A glutamate exposed on a loop, with arginines close by, marked the site on an ankyrin protein from Rozella allomycis against which a nanobody (VHH) was designed. All structures and binding effects described here came from computational prediction, and none was measured.

Target sequence: MERVNPGAKENYAIRDAAIKGHTEIVKMLLADSRVDPAANDNETIVNAADYGHLEILKMLLADPRVDPGASENNALRLACKEGHIEVVRMLLADARVDPSARRNQAIRTAIDYGRAEILRLLLEDSRGDPIAKRTQAIRSAIKYGNAEMVQISLEYSLYH

Starting nanobody: DVQLVESGGGLVQAGGSLRLSCAASGFTFGSSDTYWGRQAPGKGREWVSDIRRGGGRTYYASSVKGRFTISRDNAKNTLYLQMNNLKPEDTALYYCVKEGDDEDDWFPVWGQGTQVTVSS

Folding the sequences together gives this model.
Amino acid sequence: MERVNPGAKENYAIRDAAIKGHTEIVKMLLADSRVDPAANDNETIVNAADYGHLEILKMLLADPRVDPGASENNALRLACKEGHIEVVRMLLADARVDPSARRNQAIRTAIDYGRAEILRLLLEDSRGDPIAKRTQAIRSAIKYGNAEMVQISLEYSLYH
Amino acid sequence: DVQLVESGGGLVQAGGSLRLSCAASGFTFGSSDTYWGRQAPGKGREWVSDIRRGGGRTYYASSVKGRFTISRDNAKNTLYLQMNNLKPEDTALYYCVKEGDDEDDWFPVWGQGTQVTVSS
Repeated sequence: MERVNPGAKENYAIRDAAIKGHTEIVKMLLADSRVDPAANDNETIVNAADYGHLEILKMLLADPRVDPGASENNALRLACKEGHIEVVRMLLADARVDPSARRNQAIRTAIDYGRAEILRLLLEDSRGDPIAKRTQAIRSAIKYGNAEMVQISLEYSLYH
Repeated sequence: DVQLVESGGGLVQAGGSLRLSCAASGFTFGSSDTYWGRQAPGKGREWVSDIRRGGGRTYYASSVKGRFTISRDNAKNTLYLQMNNLKPEDTALYYCVKEGDDEDDWFPVWGQGTQVTVSS
């Protein structure tokens, strides 16, 4: 067998390993200088977030080549849509992830998909204008008719 | 007026395929974000797939990745979802969504949906 290039096909190997949750393979690939973990507009970290693979996400967040806010916050947005609470918590702990981007898109997504605990995490995050966050959350929750989301949004408003 | 009209749903046997279409009008389709979502009876809303407004990058929910393919045709203002290897758990009302922007007061606009029913 000829030499295997682990960065071939726009780093397919690391992107696919992140989908499948192959943590040790991702670890080995990140150590290889021929691998670009930010290839394909940071698809690898988006895949880890989308599939809820926390250890892979942690390794990728620790790598300075990776931009966890890339592709208009796609990692955070997909984690909100899928309901991966611990992924969202880990992304929010990283300063490079701006949860208020695109006029609080993450909050609107969490409300739209009924993700109660994720909504709480997003509202409690200190970034962004707290009045704008509360206003957007209340208006969105009422529009979608989700009583739990309205309750969470009102509780945040009254006690914070 | 923004309109999103889904079609292509129906009854299909497990393992079968369907292709959904979403015809868009009343906004600049090529510069707007649009996505597929679904809702099964008695279940919460589930995001299915999105595609970047330039038509390059695609993203999929873990439950459908490898089986569904999203695409868009900006010349026809149409969003597509090719669904292969369908399973009973894919039974849902499928709808496309236009993400809100300044022109929509930041509220998304939903289509009425097209029913997909997968029998065992």

Residues were numbered sequentially along each chain, without an antibody scheme. That glutamate, target E72, faced the binder's CDR2, while CDR3 lay against target R103, R139, K143 and Y144. Each round mutated the incumbent, the best nanobody so far.

Round 1 tested F107W at a CDR3 phenylalanine that rested against target R139 and K143. Predicted binding was essentially unchanged, and the starting design remained the incumbent. The tryptophan kept both contacts and reached target S140 and Y144, while binder Y35 and W106 met target Y113 and R108, respectively. The extra contact evidently brought no net benefit.

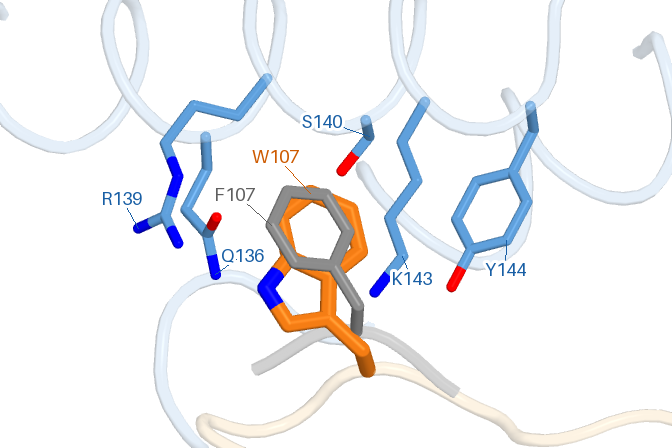
F107W beside target R139, S140, K143 and Y144, with the old side chain gray, the new one orange and target residues blue. In every panel, a dashed line is a polar contact in that particular model; the text counts only contacts that most of the models share.

Round 2 combined R52T and R57N in CDR2. Binder R52 formed a salt bridge with target E72 close to target R77, and binder R57 lay against target N40. Predicted affinity was much lower. The variant could not be placed reliably on the target. Loss of the salt bridge was a plausible cause, although the two mutations were not separated.

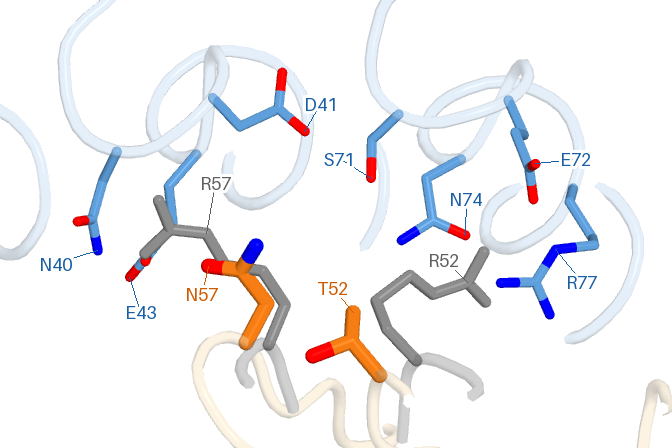
R52T and R57N, overlaid on the incumbent's pose, near target N40, E72 and R77.

In round 3, F107Q replaced the ring lying against target R139 and K143 with a polar amide. Predicted binding was reduced, and no dependable pose emerged. The aliphatic stems of those basic residues may have preferred a hydrophobic neighbor.

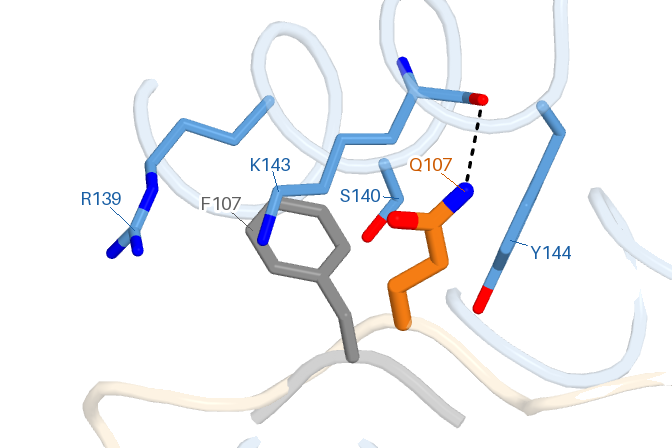
F107Q with target R139, S140, K143 and Y144.

Round 4 paired Y35F, at a CDR1 tyrosine that grazed target K81, with R52N, at an arginine bridged to target E72. The pair greatly reduced predicted binding and left the binding geometry uncertain. As in round 2, removal of the charge at binder position 52 was a possible explanation, but the missing tyrosine hydroxyl could also have contributed.

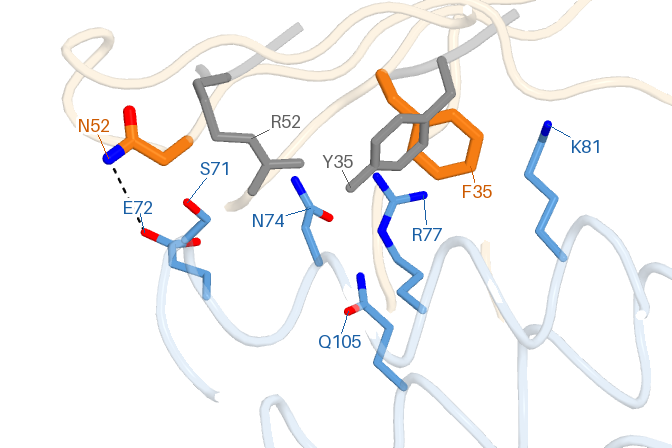
R52N and Y35F with target E72, N74, R77 and K81.

Y59H and F107Y were introduced in round 5. Binder Y59, in CDR2, nestled against target V46, N74 and L78 and hydrogen-bonded to N74, while binder F107 contacted target R139 and K143. Predicted affinity was far lower, with no well-defined complex. Histidine may have covered the small hydrophobic patch poorly, though the added hydroxyl at position 107 could not be excluded as a cause.

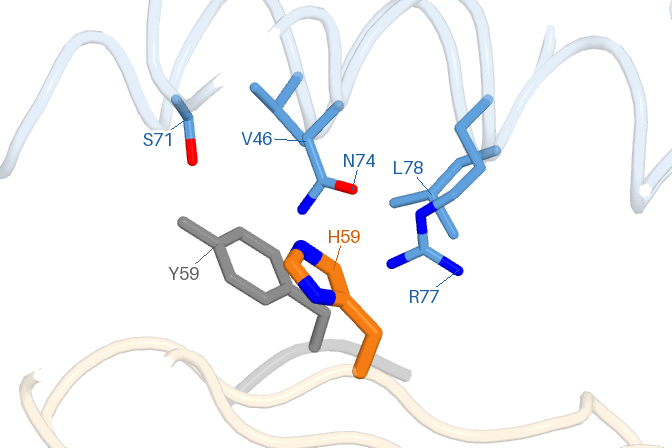
Y59H with target V46, N74 and L78.

Round 6 made G100R at a CDR3 glycine in marginal contact with target R108. The result was lower predicted affinity. No pose was trustworthy, but repulsion between the arginines or loss of glycine's backbone freedom could have accounted for it.

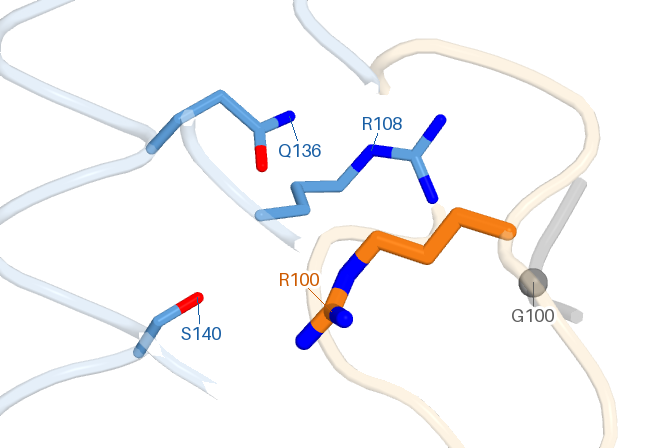
G100R with target R108, Q136 and S140.

Round 7 applied R52W and R57Q to the arginines that met target E72 and N40, respectively. Predicted binding was reduced, though less severely than in round 2. The new contacts were unresolved. Neither replacement carried a charge, which probably made CDR2 a poorer match for target E72 and the nearby acids D41 and E43.

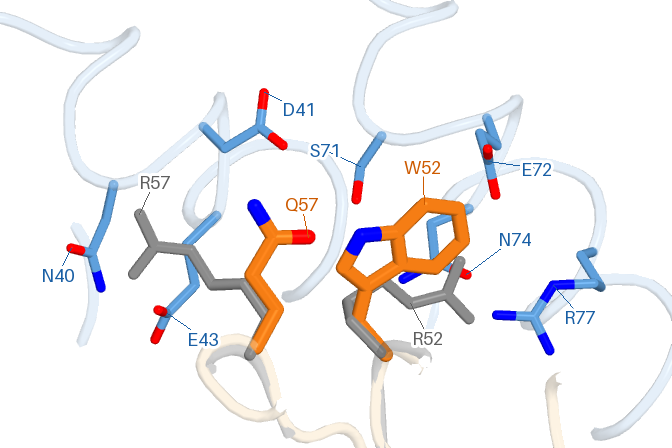
R52W and R57Q, overlaid on the incumbent's pose, near target N40, D41, E43 and E72.

In round 8, Y59V alone replaced the tyrosine seated on target V46, N74 and L78. Predicted affinity was much lower, and the variant found no convincing orientation. Hydrophobicity alone seemed insufficient, since valine lacked both the ring's reach and a group able to hydrogen-bond to target N74.

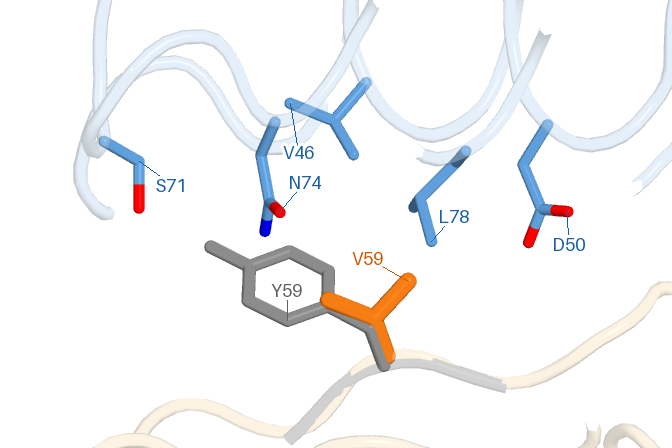
Y59V, overlaid on the incumbent's pose, near target V46, N74 and L78.

Round 9 combined G55K, at a CDR2 glycine without a persistent partner, and F107V, at the ring against target R139 and K143. Predicted binding was greatly improved, and both mutations passed into a new incumbent. Neither new side chain held a steady contact. Elsewhere, binder Y35 met target Y113, binder S62 gained a hydrogen bond to target E82, and binder K65 formed a salt bridge with target D50. The smaller valine may have let the nanobody settle differently, or the lysine may have added attraction toward the target's acidic patch; their contributions were not isolated.

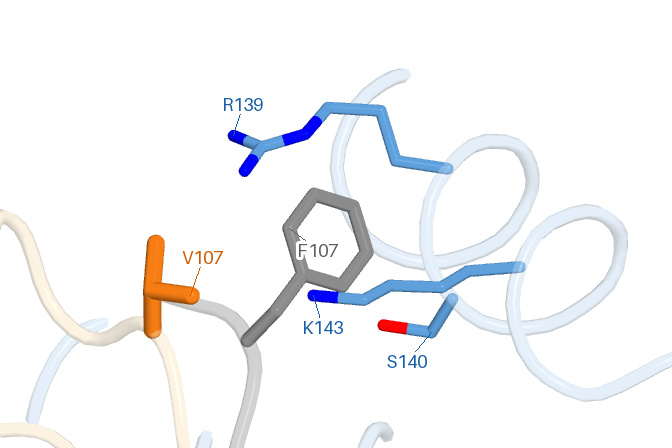
F107V with target R139, S140 and K143.

Round 10 introduced S31D at a CDR1 serine that had no consistent contact with the target. Predicted affinity was lower than that of the new incumbent. The aspartate also lacked a partner, but binder R52 lost its hydrogen bond to the backbone of target S71, and binder R57 lost one to target N40. The effect was presumably indirect.

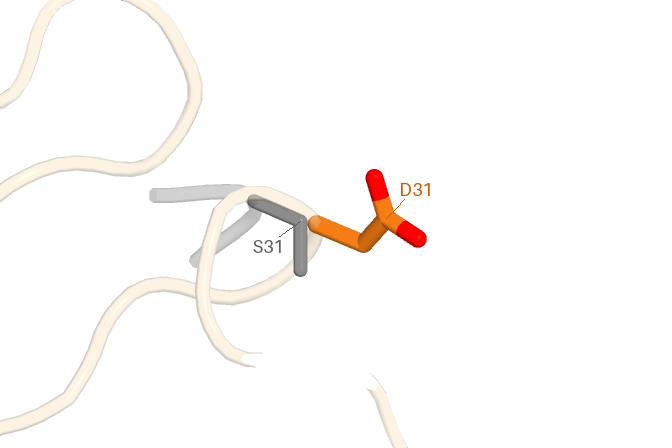
S31D, with no target residue near enough to be drawn.

In round 11, W106E put an acid in place of the CDR3 tryptophan lying against target R102 and R103. This sharply reduced predicted binding. The glutamate engaged neither arginine stably, and binder R57 lost a salt bridge to target E43. New contacts from binder D102 and V107 did not compensate. The arginine pair appeared better served by a broad ring than by an opposite charge.

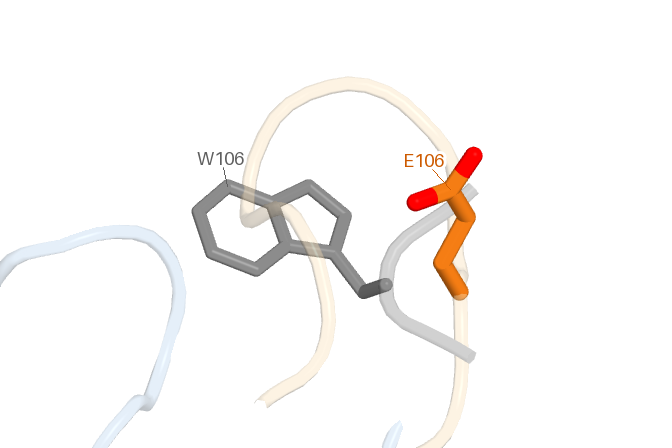
W106E, with the old binder overlaid on the new pose and no target residue near enough to be drawn.

Round 12 joined R53E with Y59T. Binder R53, in CDR2, bridged to target E72 near target R102, and binder Y59 covered target V46, N74 and L78. Predicted affinity was far lower, and no reliable complex was obtained. Either change could have been responsible, as one set an acid against an acid and the other removed the ring.

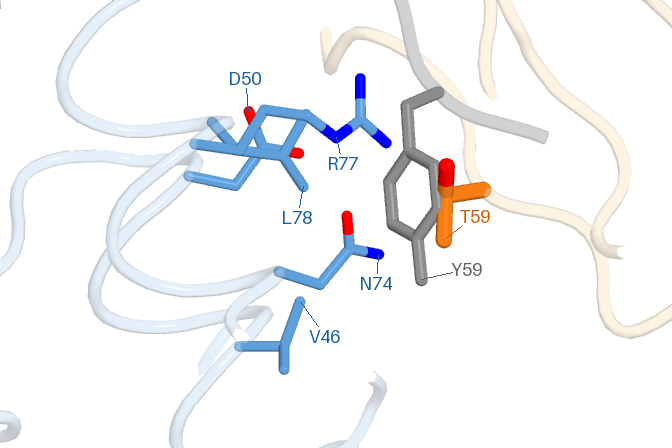
Y59T with target V46, N74 and L78.

Round 13 tested D105Y and W106Y in CDR3, where the aspartate formed a salt bridge with target R103 and the tryptophan leaned on target R102 and R103. Together they reduced predicted binding. Binder Y105 only brushed target R139, and binder Y106 had no lasting contact. Disengagement from the arginine loop probably outweighed a new contact between binder V107 and target K143.

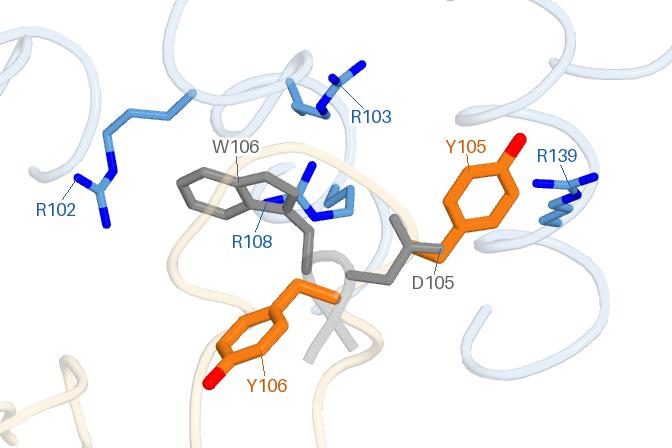
D105Y and W106Y with target R102, R103, R108 and R139.

In round 14, R53G removed a side chain that paired with target E72 while lying close to target R102. Predicted binding was strongly reduced, and the pose became uncertain. The salt bridge apparently mattered more than any relief from repulsion, although glycine could also have loosened CDR2.

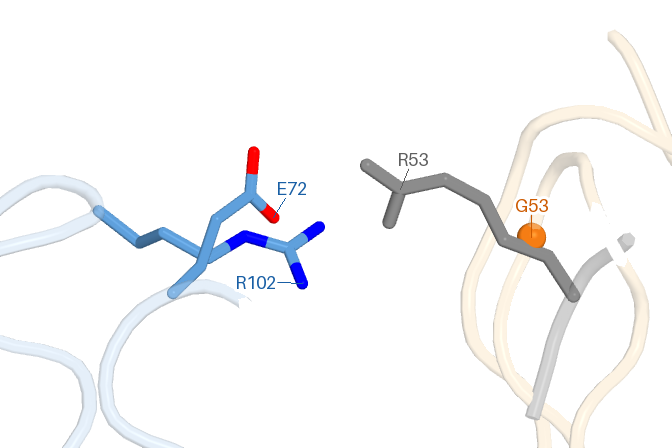
R53G with target E72 and R102.

Round 15 made Y59Q at the tyrosine that contacted target V46 and L78 and hydrogen-bonded to target N74. Much lower predicted affinity followed, without a settled pose. Glutamine could form hydrogen bonds but offered no flat surface, which, taken with Y59V, suggested a need for the large ring.

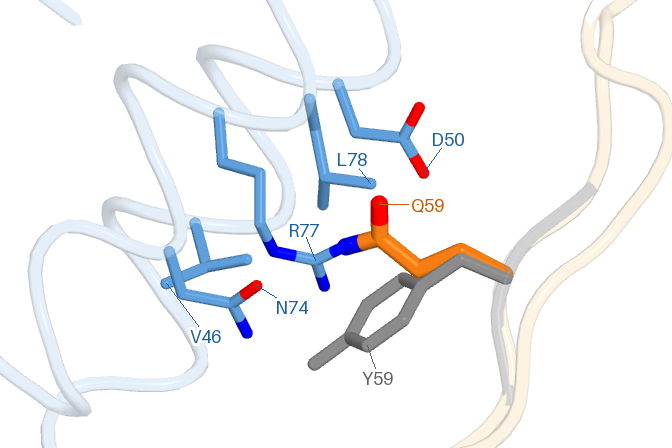
Y59Q, overlaid on the incumbent's pose, near target V46, N74 and L78.

Round 16 introduced D50F in the binder's CDR2, where the aspartate formed salt bridges with target R77 and K81. Predicted affinity was far lower. The variant could not be positioned with confidence, but a bulky nonpolar ring would likely have crowded these basic residues while leaving their charges uncompensated.

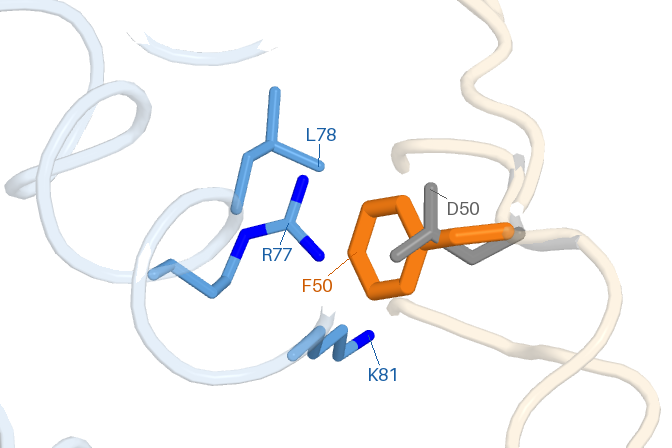
Binder D50F, overlaid on the incumbent's pose, near target R77, L78 and K81.

Round 17 combined R53K, at an arginine bridged to target E72, with P108N, at a CDR3 proline that grazed target Y144. Predicted affinity was higher, and the double mutant became the incumbent. The lysine preserved the bridge, and the asparagine hydrogen-bonded to target D112 and made a backbone hydrogen bond with target Y144. Binder E99 also gained a salt bridge with target R108, although binder Y35 and S62 lost hydrogen bonds. The new polar contacts of CDR3 offered a likely explanation, but neither mutation was tested alone.

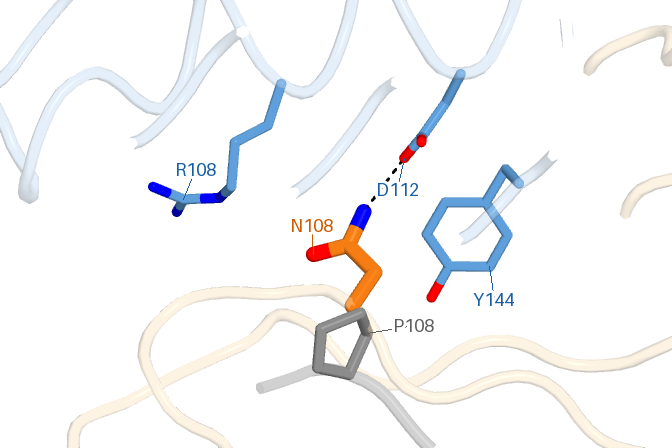
P108N with target R108, D112 and Y144.

In round 18, Y35S shortened the CDR1 tyrosine that lightly touched target K81. Predicted binding was improved, and the mutation was kept. The serine only skimmed target Y113. Binder framework residue R45 gained a salt bridge with target D112 and a backbone hydrogen bond with target Y144, while binder N108 and W110 lost contacts with that tyrosine. Removing bulk may have allowed the framework to reseat, since the serine's own contact did not explain the gain.

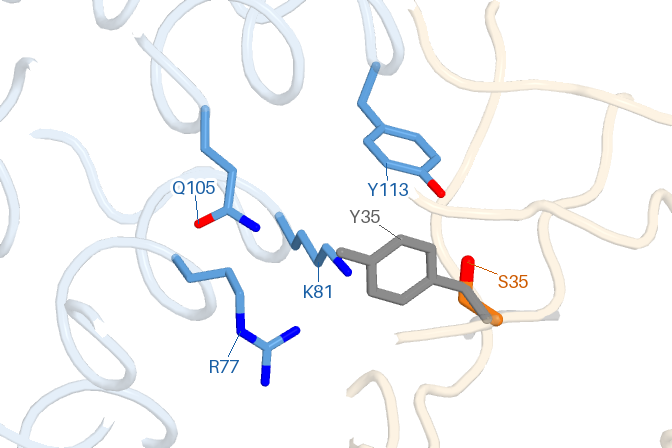
Y35S with target R77, K81, Q105 and Y113.

The best design overall carried Y35S, R53K, G55K, F107V and P108N. Its interface was modelled with confidence, and its predicted affinity was far higher than that of the starting nanobody.

Final sequence: DVQLVESGGGLVQAGGSLRLSCAASGFTFGSSDTSWGRQAPGKGREWVSDIRKGKGRTYYASSVKGRFTISRDNAKNTLYLQMNNLKPEDTALYYCVKEGDDEDDWVNVWGQGTQVTVSS

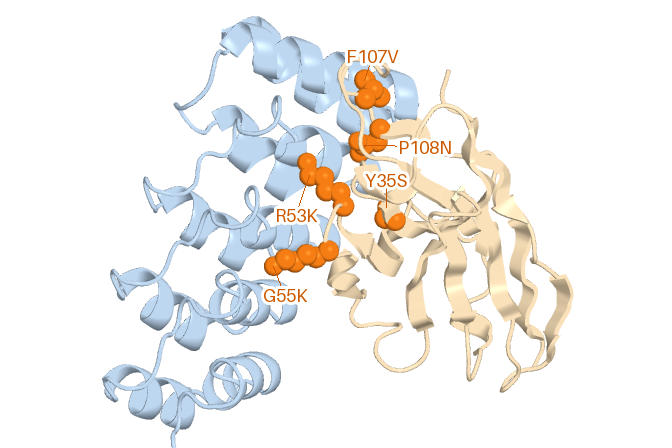
The whole final complex, with the target pale blue, the binder pale orange and side chains differing from the start as orange spheres.

Overall, the predictions favored a CDR2 matched to the target's mixed charges. Single mutations gave the clearest support for an acid at binder position 50 facing target R77 and K81, a basic residue at 53 facing target E72, and tyrosine at 59 over target V46, N74 and L78. Paired mutations also supported arginines at binder positions 52 and 57. In the final model, these paired with target E72 and with target D41 and E43, respectively, and binder K55 also reached target D41. The binder's framework residues R45, W47, K65 and W110 extended the interface but were never varied.

In CDR3, the predictions favored tryptophan at 106 against target R103 and a hydrophobic residue at 107 beside target R139 and K143, where extra bulk brought no gain. The best design also had a hydrogen-bonding side chain at 108 for target D112 and a small one at CDR1 position 35. The changes to avoid, by these predictions, were removing the CDR2 charges, replacing the tyrosine at 59, placing arginine at 100, and introducing an acid at 31 or 106.